# Mutational analysis of a nanobody designed against a PAS domain-containing protein

Target, a PAS domain-containing protein from Limimonas halophila: MLSWSGMTTARAVMTVLNGPNPTQASTSGAAATASDDVVAEADLAAFLAYWRKLLAGDAWPRRADLDPVAIPRLLPHVMITKLTPDGRDRVRLAGTRIVDHLGFDPTGSDLHDDRDGRRFTDMCRRLNRHMYQAGAPIYAAGRHVSALGAARESREVVCPLSDSGDRADAAVRCVVFLGSNDPTAGRRDPAGEIVFVHPLALAA

Starting nanobody, numbered sequentially along the chain: QVQLQESGGGLVQAGGSLRLSCVASGRTINSNIMVWFRQAPGKERKFVAAINAFSTRYAESVKGRFTISRDNAKNTVHLQMNSLKPEDTAVYYCHSTDSETLRSYWGKGTQVTVSS

Predicted complex (target, then binder):
């Protein structure tokens, strides 16, 4: 029997995604034709539900509490960053779908070294600031230029983690990439734009 | 830089109430998460309650007894503590993350002692 907590969490995220003011027809055609990604936007609700199960009375889950075996289908779409004491974001882990999208493995890199401002990594840096300010998960979308020069849209849930137990000092995200790798498609879209940020409730 | 100052602690009998305040200076905290932690002697610091721009969350041990609230005009977060128990005895700390630097800031704490 499915638990009510799992169903409630999924509905809450889907309500935010499909509320009265989301982008019109956002679920109807564009996402269904976007790419060969095996993870869909609805899987972002499952990722959030998983994170919320880890909240066992602490302010934030510990990074060590993440269990790859619990989310194996989502792992290619997951990235973890660590907030340094001086406020920078270092990549600790990036799933294979993210690596393929970037054209390189970003593990070990500093998100603040992105000099273009139009790349997915700069979007991650900017969204991490929103997430840390809220101290809670966010659901967000942004536009960027892929490694192949195509205008793409990312949609993601970014959740806080704590290695210390005393502060949010890491982020885990699950990302879906929309659009086409055709570099002529979507060239008129402004890269570097945050399309939306929806802070999510501290508790389910 | 942000500075946080807690106040309102003291000695109270079990069943009593206290109201803690955390005043921020240096920068506004209106959209920041604000978190109350507490630390009993010899124990690790534990989460009590959090507030961000639109929601609150409480540790299970304080749910229904404690209420966190925010006064944005005074750059202040409050913790109303009702039905206090001896187990609530601790130093209470407020915590925030600076929205520009992402650095963590702590107050110096305020002592709450609940006598039986």
């Amino acid at each position: 029997m499915l638990s009510w907590s799992g169903m409630t969490t999924a509905r809450a995220v889907m309500t935010v995604l499909n509320g009265p003011n989301p982008t019109q027809a956002s679920t109807s055609g564009a996402a269904a034709t976007a790419s060969d990604d095996v993870v869909a936007e609805a899987d972002l609700a499952a990722f959030l539900a998983y994170w919320r199960k880890l909240l066992a009375g602490d302010a934030w889950p510990r990074r060590a509490d993440l269990d790859p075996v619990a989310i194996p289908r989502l792992l290619p779409h997951v990235m973890i960053t660590k907030l340094t004491p001086d406020g920078r974001d270092r990549v600790r882990l990036a799933g294979t779908r993210i690596v393929d999208h970037l054209g390189f493995d970003p593990t070990g890199s500093d998100l603040h070294d992105d000099r273009d401002g139009r790349r997915f990594t700069d979007m991650c840096r900017r969204l991490n600031r929103h997430m840390y300010q809220a101290g809670a998960p966010i659901y967000a979308a942004g536009r960027h230029v892929s490694a192949l020069g195509a205008a793409r849209e990312s949609r993601e849930v970014v959740c806080p983690l704590s290695d210390s137990g005393d502060r949010a000092d890491a982020a885990v995200r699950c990302v879906v990439f929309l659009g086409s790798n055709d570099p002529t498609a979507g060239r008129r879209d402004p890269a570097g734009e945050i399309v939306f940020v929806h802070p999510l409730a501290l508790a389910a | 830089q942000v500075q946080l100052q807690e106040s309102g602690g003291g000695l109270v009998q079990a069943g009593g109430s206290l109201r803690l305040s955390c005043v921020a200076s240096g920068r506004t905290i209106n959209s920041n998460i604000m978190v109350w932690f507490r630390q009993a002697p010899g124990k690790e610091r534990k989460f009590v309650a959090a507030i961000n721009a639109f929601s609150t969350r409480y540790a299970e041990s304080v749910k229904g007894r404690f209420t966190i609230s925010r006064d944005n005009a005074k750059n202040t977060v409050h913790l109303q503590m009702n039905s206090l128990k001896p187990e609530d005895t601790a130093v209470y700390y407020c915590h925030s993350t600076d929205s520009e630097t992402l650095r963590s800031y702590w107050g110096k704490g305020t002592q709450v002692t609940v006598s039986s």

All structures and binding effects described here were computed, and none has been tested by experiment.

1. With valine in place of Ser55, in CDR2, the design ranked far below the parent sequence. The serine had rested against target Ala201 and hydrogen-bonded to the backbone of target Leu202, whereas the mutant could not be placed reliably on the target. Valine has no hydroxyl and branches at its beta carbon, so it probably suited this close approach to the target's main chain poorly.

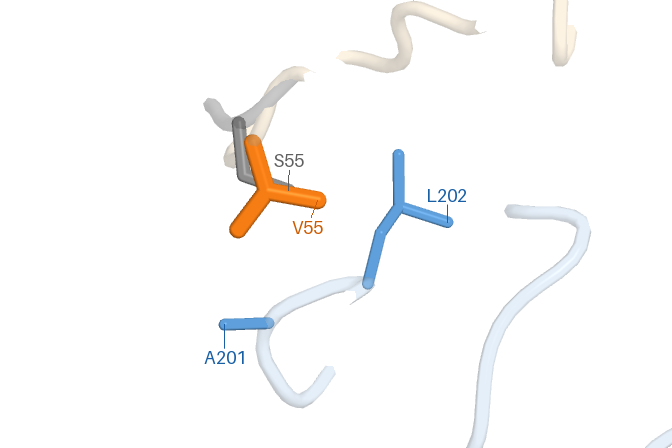
Valine in place of Ser55 near target Ala201 and Leu202, overlaid on the earlier pose; in the close-ups the old side chain is gray, the new one orange and the target blue. Only one of the repeated predictions is pictured each time, with dashes for its possible hydrogen bonds; a bond that most other predictions lack is treated as absent in the text.

2. Threonine in place of Ser55 also made the modelled interaction much weaker, and no dependable binding mode emerged. Threonine retains a hydroxyl that could in principle bond to target Leu202, so that group alone was evidently insufficient. The beta branch it shares with valine suggested a lack of room beside target Ala201.

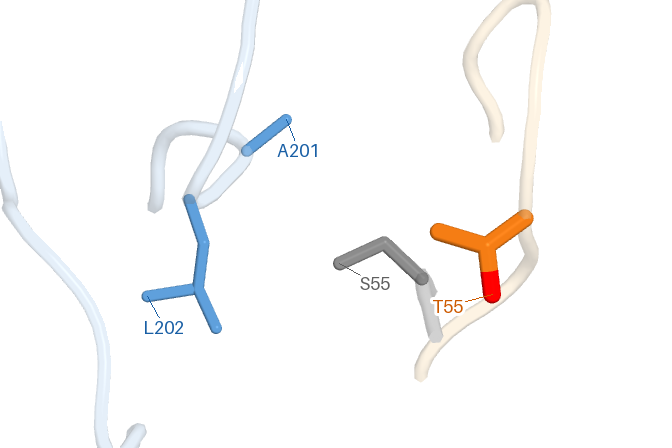
Threonine in place of Ser55, with target Ala201 and Leu202.

3. The design carrying lysine in place of Ser104, in CDR3, ranked much lower, with its position on the target unresolved. The small, neutral serine had lain against target Arg167. A longer side chain may have crowded that arginine, and lysine would also have brought like charges together.

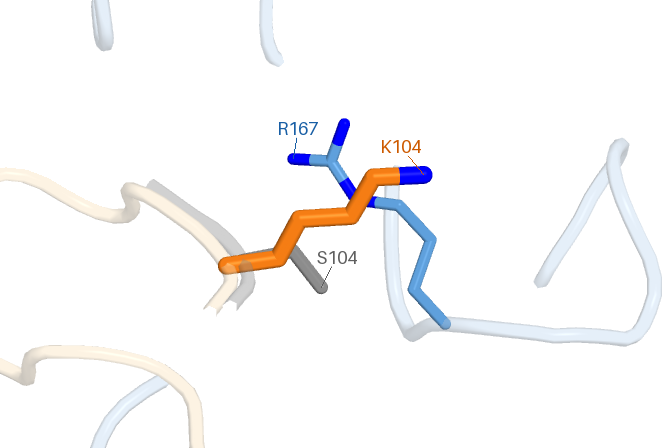
Lysine in place of Ser104 near target Arg167, overlaid on the earlier pose.

4. Valine in place of Arg57, in CDR2, greatly weakened the modelled interaction. The arginine had hydrogen-bonded to the backbone of Leu55, Asp58 and Ala59 in a target loop, while packing against target Leu55, Leu202 and Ala203. The mutant had no trustworthy pose. A short, nonpolar side chain presumably could neither span these two stretches of the target nor donate hydrogen bonds to the loop.

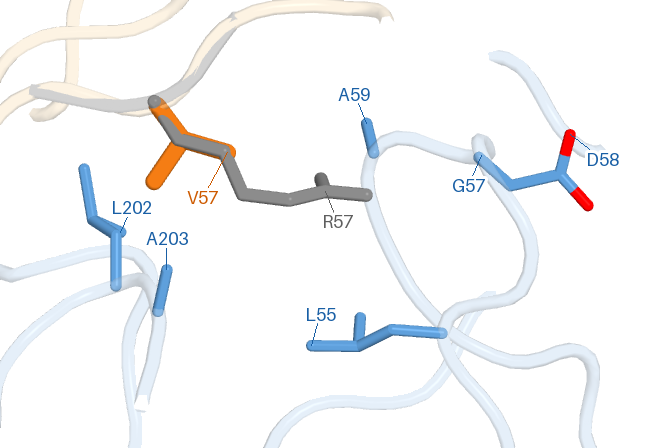
Valine in place of Arg57 near target Leu55, Asp58, Ala59 and Leu202, overlaid on the earlier pose.

5. Asparagine in place of Arg57 likewise ranked far lower and left the arrangement of the complex uncertain. Its amide can donate hydrogen bonds, but it is uncharged and much shorter than arginine. Polarity alone thus seemed inadequate for engaging the backbone around target Asp58.

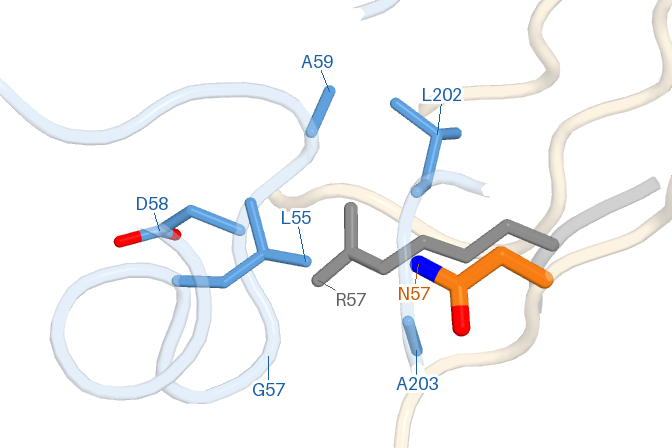
Asparagine in place of Arg57, with target Leu55, Asp58, Ala59 and Leu202.

6. The next design combined histidine in place of Ile33, in CDR1, with glutamine in place of Arg57, and its modelled interaction was far weaker. In the parent sequence, Ile33 had formed a main-chain hydrogen bond with target Gln133 and packed against target Ala134 and Gly135. Glutamine offered more reach than asparagine, though still no charge. With both sites altered and no credible pose to inspect, the loss could not be assigned to either mutation.

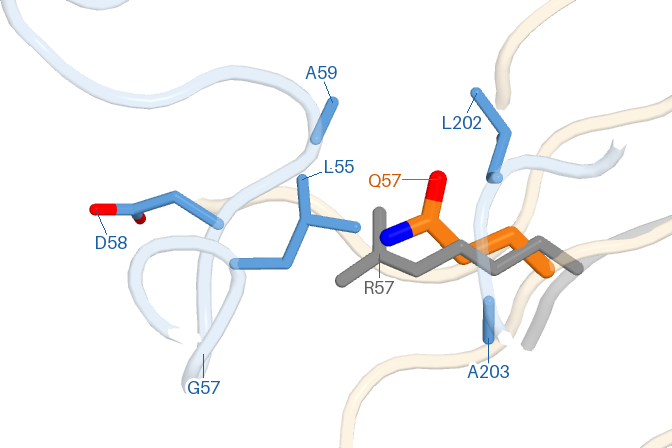
Glutamine in place of Arg57, with target Leu55, Asp58, Ala59 and Leu202.

7. Leucine in place of Val35, in CDR1, left the ranking essentially unchanged. Like valine, it packed against target Trp60. The nanobody's Phe37 gained contact with that tryptophan, but its Ile33 lost the main-chain hydrogen bond to target Gln133. The site appeared to accept a larger aliphatic residue without net benefit, and the mutation was not retained.

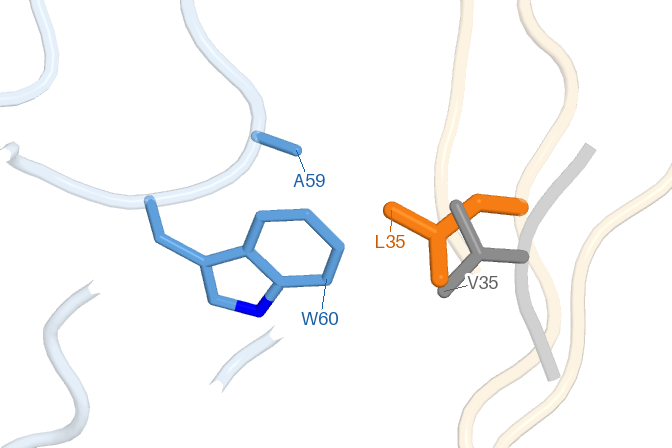
Leucine in place of Val35, with target Ala59 and Trp60.

8. On its own, histidine in place of Ile33 ranked far below the parent sequence and yielded no reliable complex. This mutation was therefore enough to cause a loss like that of design 6, leaving the effect of glutamine at position 57 unknown. Histidine keeps the main-chain atoms that bonded to target Gln133, so its polar ring more likely fitted badly against target Ala134 and Gly135, where isoleucine had packed.

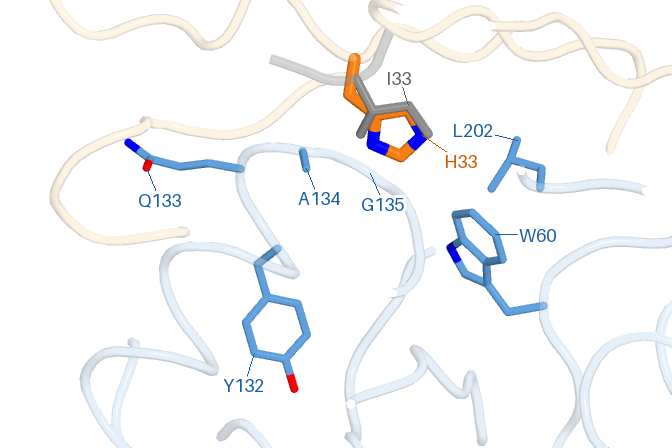
Histidine in place of Ile33, with target Gln133, Ala134 and Gly135.

9. Histidine in place of Ser55, together with leucine in place of Ser104, made the modelled interaction much weaker. Both mutations added bulk where a serine had met the target, the former at Ala201 and Leu202 and the latter at Arg167. Crowding would be consistent with the earlier results at both positions, but the pose was too uncertain to confirm it, and either mutation could have been responsible.

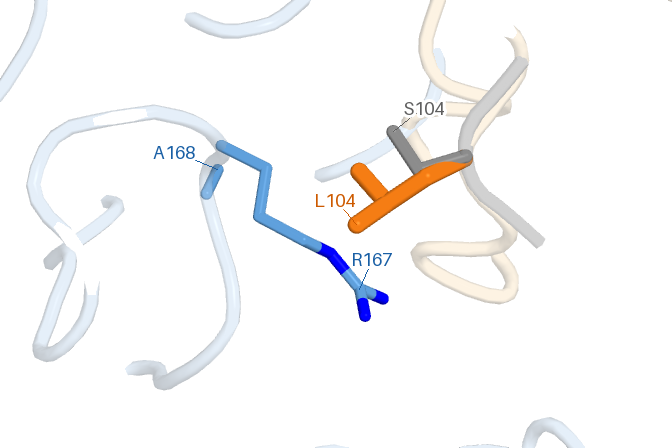
Leucine in place of Ser104 near target Arg167 and Ala168, overlaid on the earlier pose.

10. Two CDR3 mutations, glycine in place of His95 and threonine in place of Glu100, produced a design that ranked far lower and had no well-defined placement. His95 had only grazed target Trp60, Asp166 and Arg167, and Glu100 had bonded to target Arg129 through its main chain. These contacts did not readily explain so large a loss. Glycine may have loosened the loop, or the negative charge near Arg129 may have mattered, but the effects were not separated.

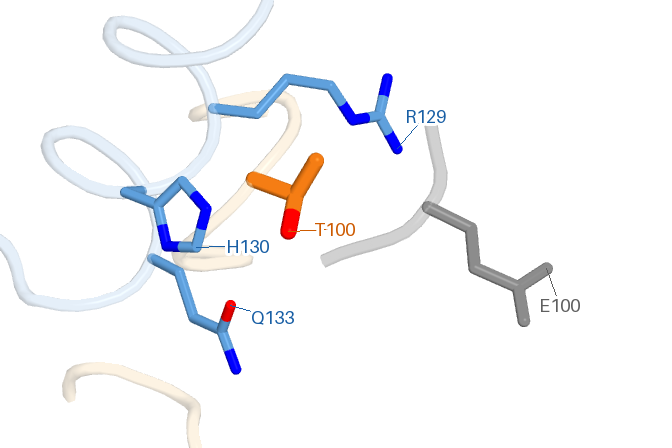
Threonine in place of Glu100 near target Arg129, His130 and Gln133, overlaid on the earlier pose.

11. The modelled interaction weakened sharply with valine in place of Asn52, in CDR2. The asparagine had hydrogen-bonded to the backbone of target Ala134 and touched target Leu202; the mutant found no convincing pose. Valine could supply nonpolar contact but no side-chain hydrogen bond, and may have left a backbone group of the target without a partner.

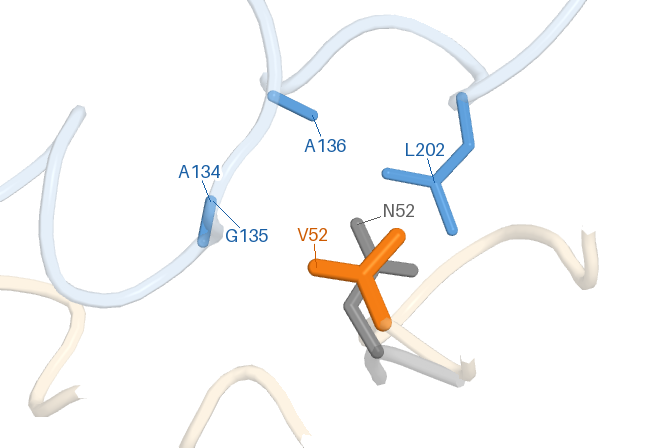
Valine in place of Asn52 near target Ala134, Gly135 and Leu202, overlaid on the earlier pose.

12. Phenylalanine in place of Leu102, in CDR3, ranked about level with the parent sequence. It kept leucine's packing against target Leu83, Arg129 and Tyr132, reached target Gly87, and bonded to target Arg167 through its main chain. Elsewhere in the nanobody, Asn32 gained a hydrogen bond to target Gln133, while Ser104 lost contact with Arg167. The added contacts brought no clear advantage, so the starting sequence remained the parent.

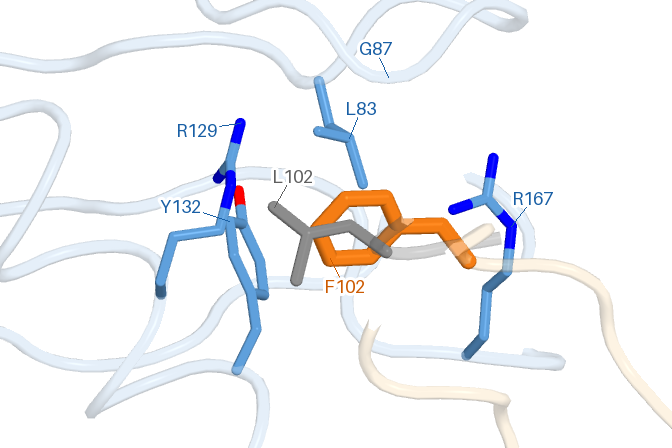
Phenylalanine in place of Leu102, with target Leu83, Gly87, Arg129, Tyr132 and Arg167.

13. With lysine in place of Arg57, the design ranked higher and became the parent sequence. Lysine preserved the packing against target Leu55, Leu202 and Ala203 and the hydrogen bond to the backbone of Asp58, although those to Leu55 and Ala59 disappeared. The nanobody's Asn32 also gained a hydrogen bond to target Gln133. Set beside valine and asparagine, this suggested that the site needed length and positive charge. The contacts did not show why lysine surpassed arginine.

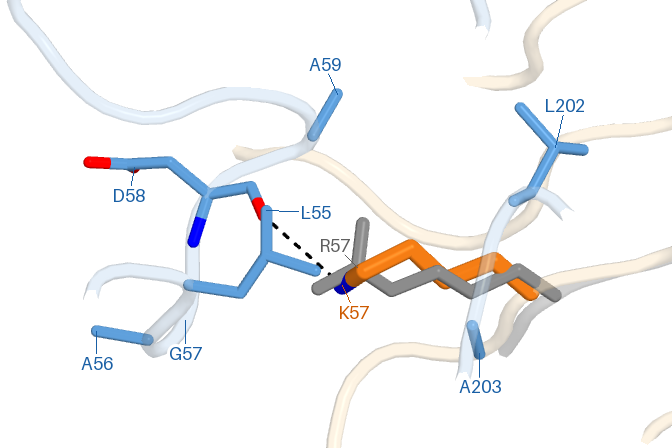
Lysine in place of Arg57, with target Leu55, Asp58, Leu202 and Ala203.

14. Tyrosine in place of Ser99, in CDR3, made the modelled interaction much stronger and was carried forward alongside Lys57. Serine had touched target Gln133 and bonded through its main chain to target Arg129. Tyrosine instead packed against target Leu83 and Tyr132 and hydrogen-bonded to the backbone of target Ala168. Its ring and hydroxyl plausibly suited a hydrophobic patch with a polar edge.

Other contacts shifted as well. The nanobody's His95 gained a hydrogen bond to the backbone of target Asp166, and its Thr97 and Phe54 packed against target Arg167 and Ala201, respectively. Meanwhile its Val35, Glu100 and Leu102 lost their respective contacts with target Trp60, Arg129 and Tyr132. Part of the gain may therefore have come from the resettling of CDR3.

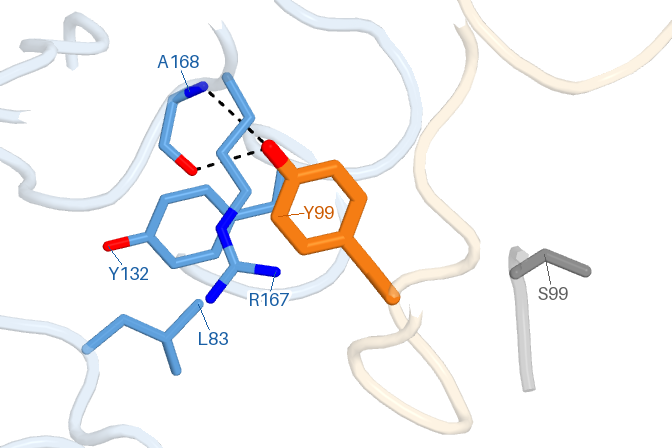
Tyrosine in place of Ser99 with target Leu83, Tyr132, Arg167 and Ala168, the earlier nanobody overlaid on the new pose.

15. Asparagine in place of Thr28, in CDR1, made no appreciable difference to the ranking. Neither residue made a persistent contact with the target, which probably explained why exchanging one small polar side chain for another mattered so little. The parent sequence was kept.

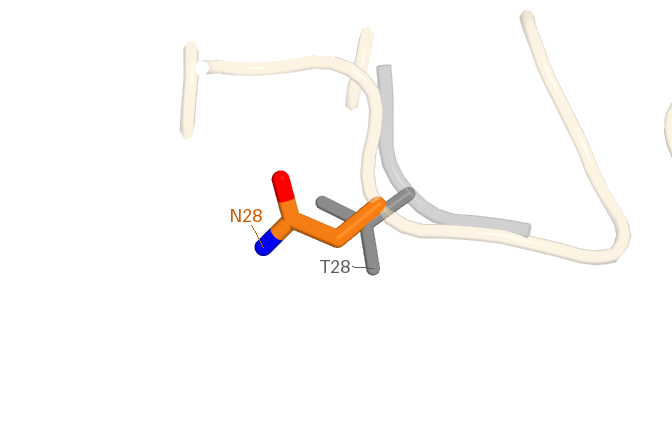
Asparagine in place of Thr28, with no target residue near enough to be drawn.

16. The design with tyrosine in place of Phe54, in CDR2, and serine in place of Leu102 ranked higher than the parent sequence, and both mutations were kept. Tyr54 retained packing against target Pro199 and Leu200, exchanged contact with Ala201 for Ala134, and added a hydrogen bond to the backbone of Leu200. Leu102 had by then been lying against target Leu83 and Gly87, with a main-chain bond to Arg167. Ser102 gave up that packing and hydrogen-bonded to target Arg167 and the backbone of target Pro85. Both new hydroxyls seemed to find polar partners, but neither mutation could be credited individually.

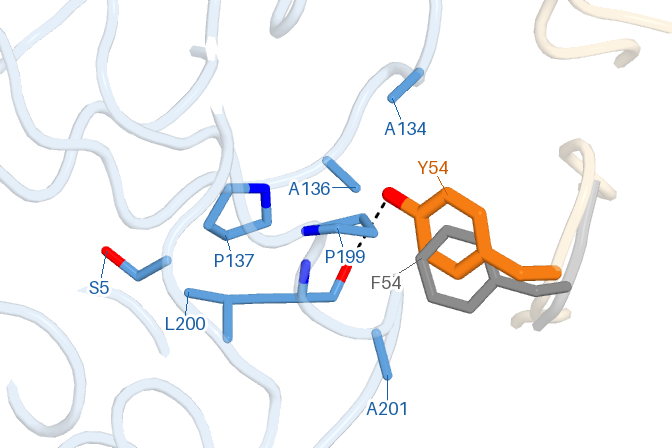
Tyrosine in place of Phe54, with target Ala134, Pro199, Leu200 and Ala201.

The best design overall carried Tyr54, Lys57, Tyr99 and Ser102. It ranked far above the starting nanobody, and its interface was predicted with confidence.

Final sequence: QVQLQESGGGLVQAGGSLRLSCVASGRTINSNIMVWFRQAPGKERKFVAAINAYSTKYAESVKGRFTISRDNAKNTVHLQMNSLKPEDTAVYYCHSTDYETSRSYWGKGTQVTVSS

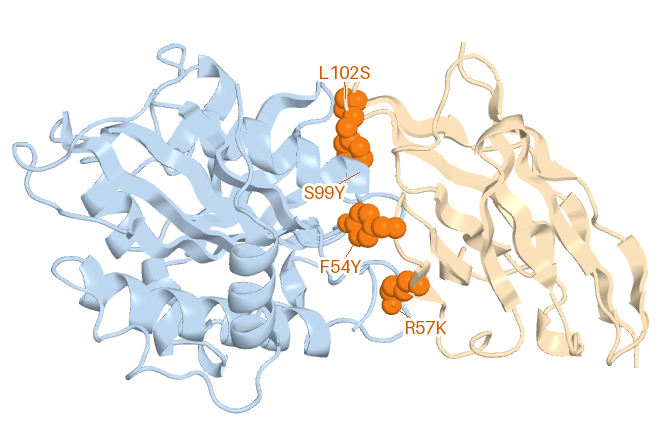
The whole final complex, with the target pale blue, the nanobody pale orange and the side chains that differ from the start as orange spheres.

Taken together, the predictions favored a binder that paired hydrogen bonds to the target's backbone with close packing nearby. In CDR3, the largest gain came from tyrosine at position 99, covering target Leu83 and Tyr132 and bonding to Ala168. Around it, serines at 102 and 104 bonded to target Arg167, and His95 to the backbone of target Asp166. The framework contributed too, with Phe37, Trp106 and a salt bridge from Arg45 at target Asp166, and Phe47 against target Asp58 and Ala59.

In CDR1 and CDR2, the models favored isoleucine at 33 against target Ala134 and Gly135, asparagine at 52 bonding to the Ala134 backbone, and small, unbranched serine at 55 beside target Ala201 and Leu202. Position 57 called for a long, positively charged side chain reaching target Asp58, preferably lysine. An aromatic ring at 54 lay against target Pro199 and Leu200, although tyrosine's benefit there was seen only together with Ser102.

The predictions argued against histidine at 33, valine at 52, beta-branched residues at 55, short neutral residues at 57 and lysine at 104. Conservative mutations at 28 and 35, and phenylalanine at 102, were tolerated without computed benefit.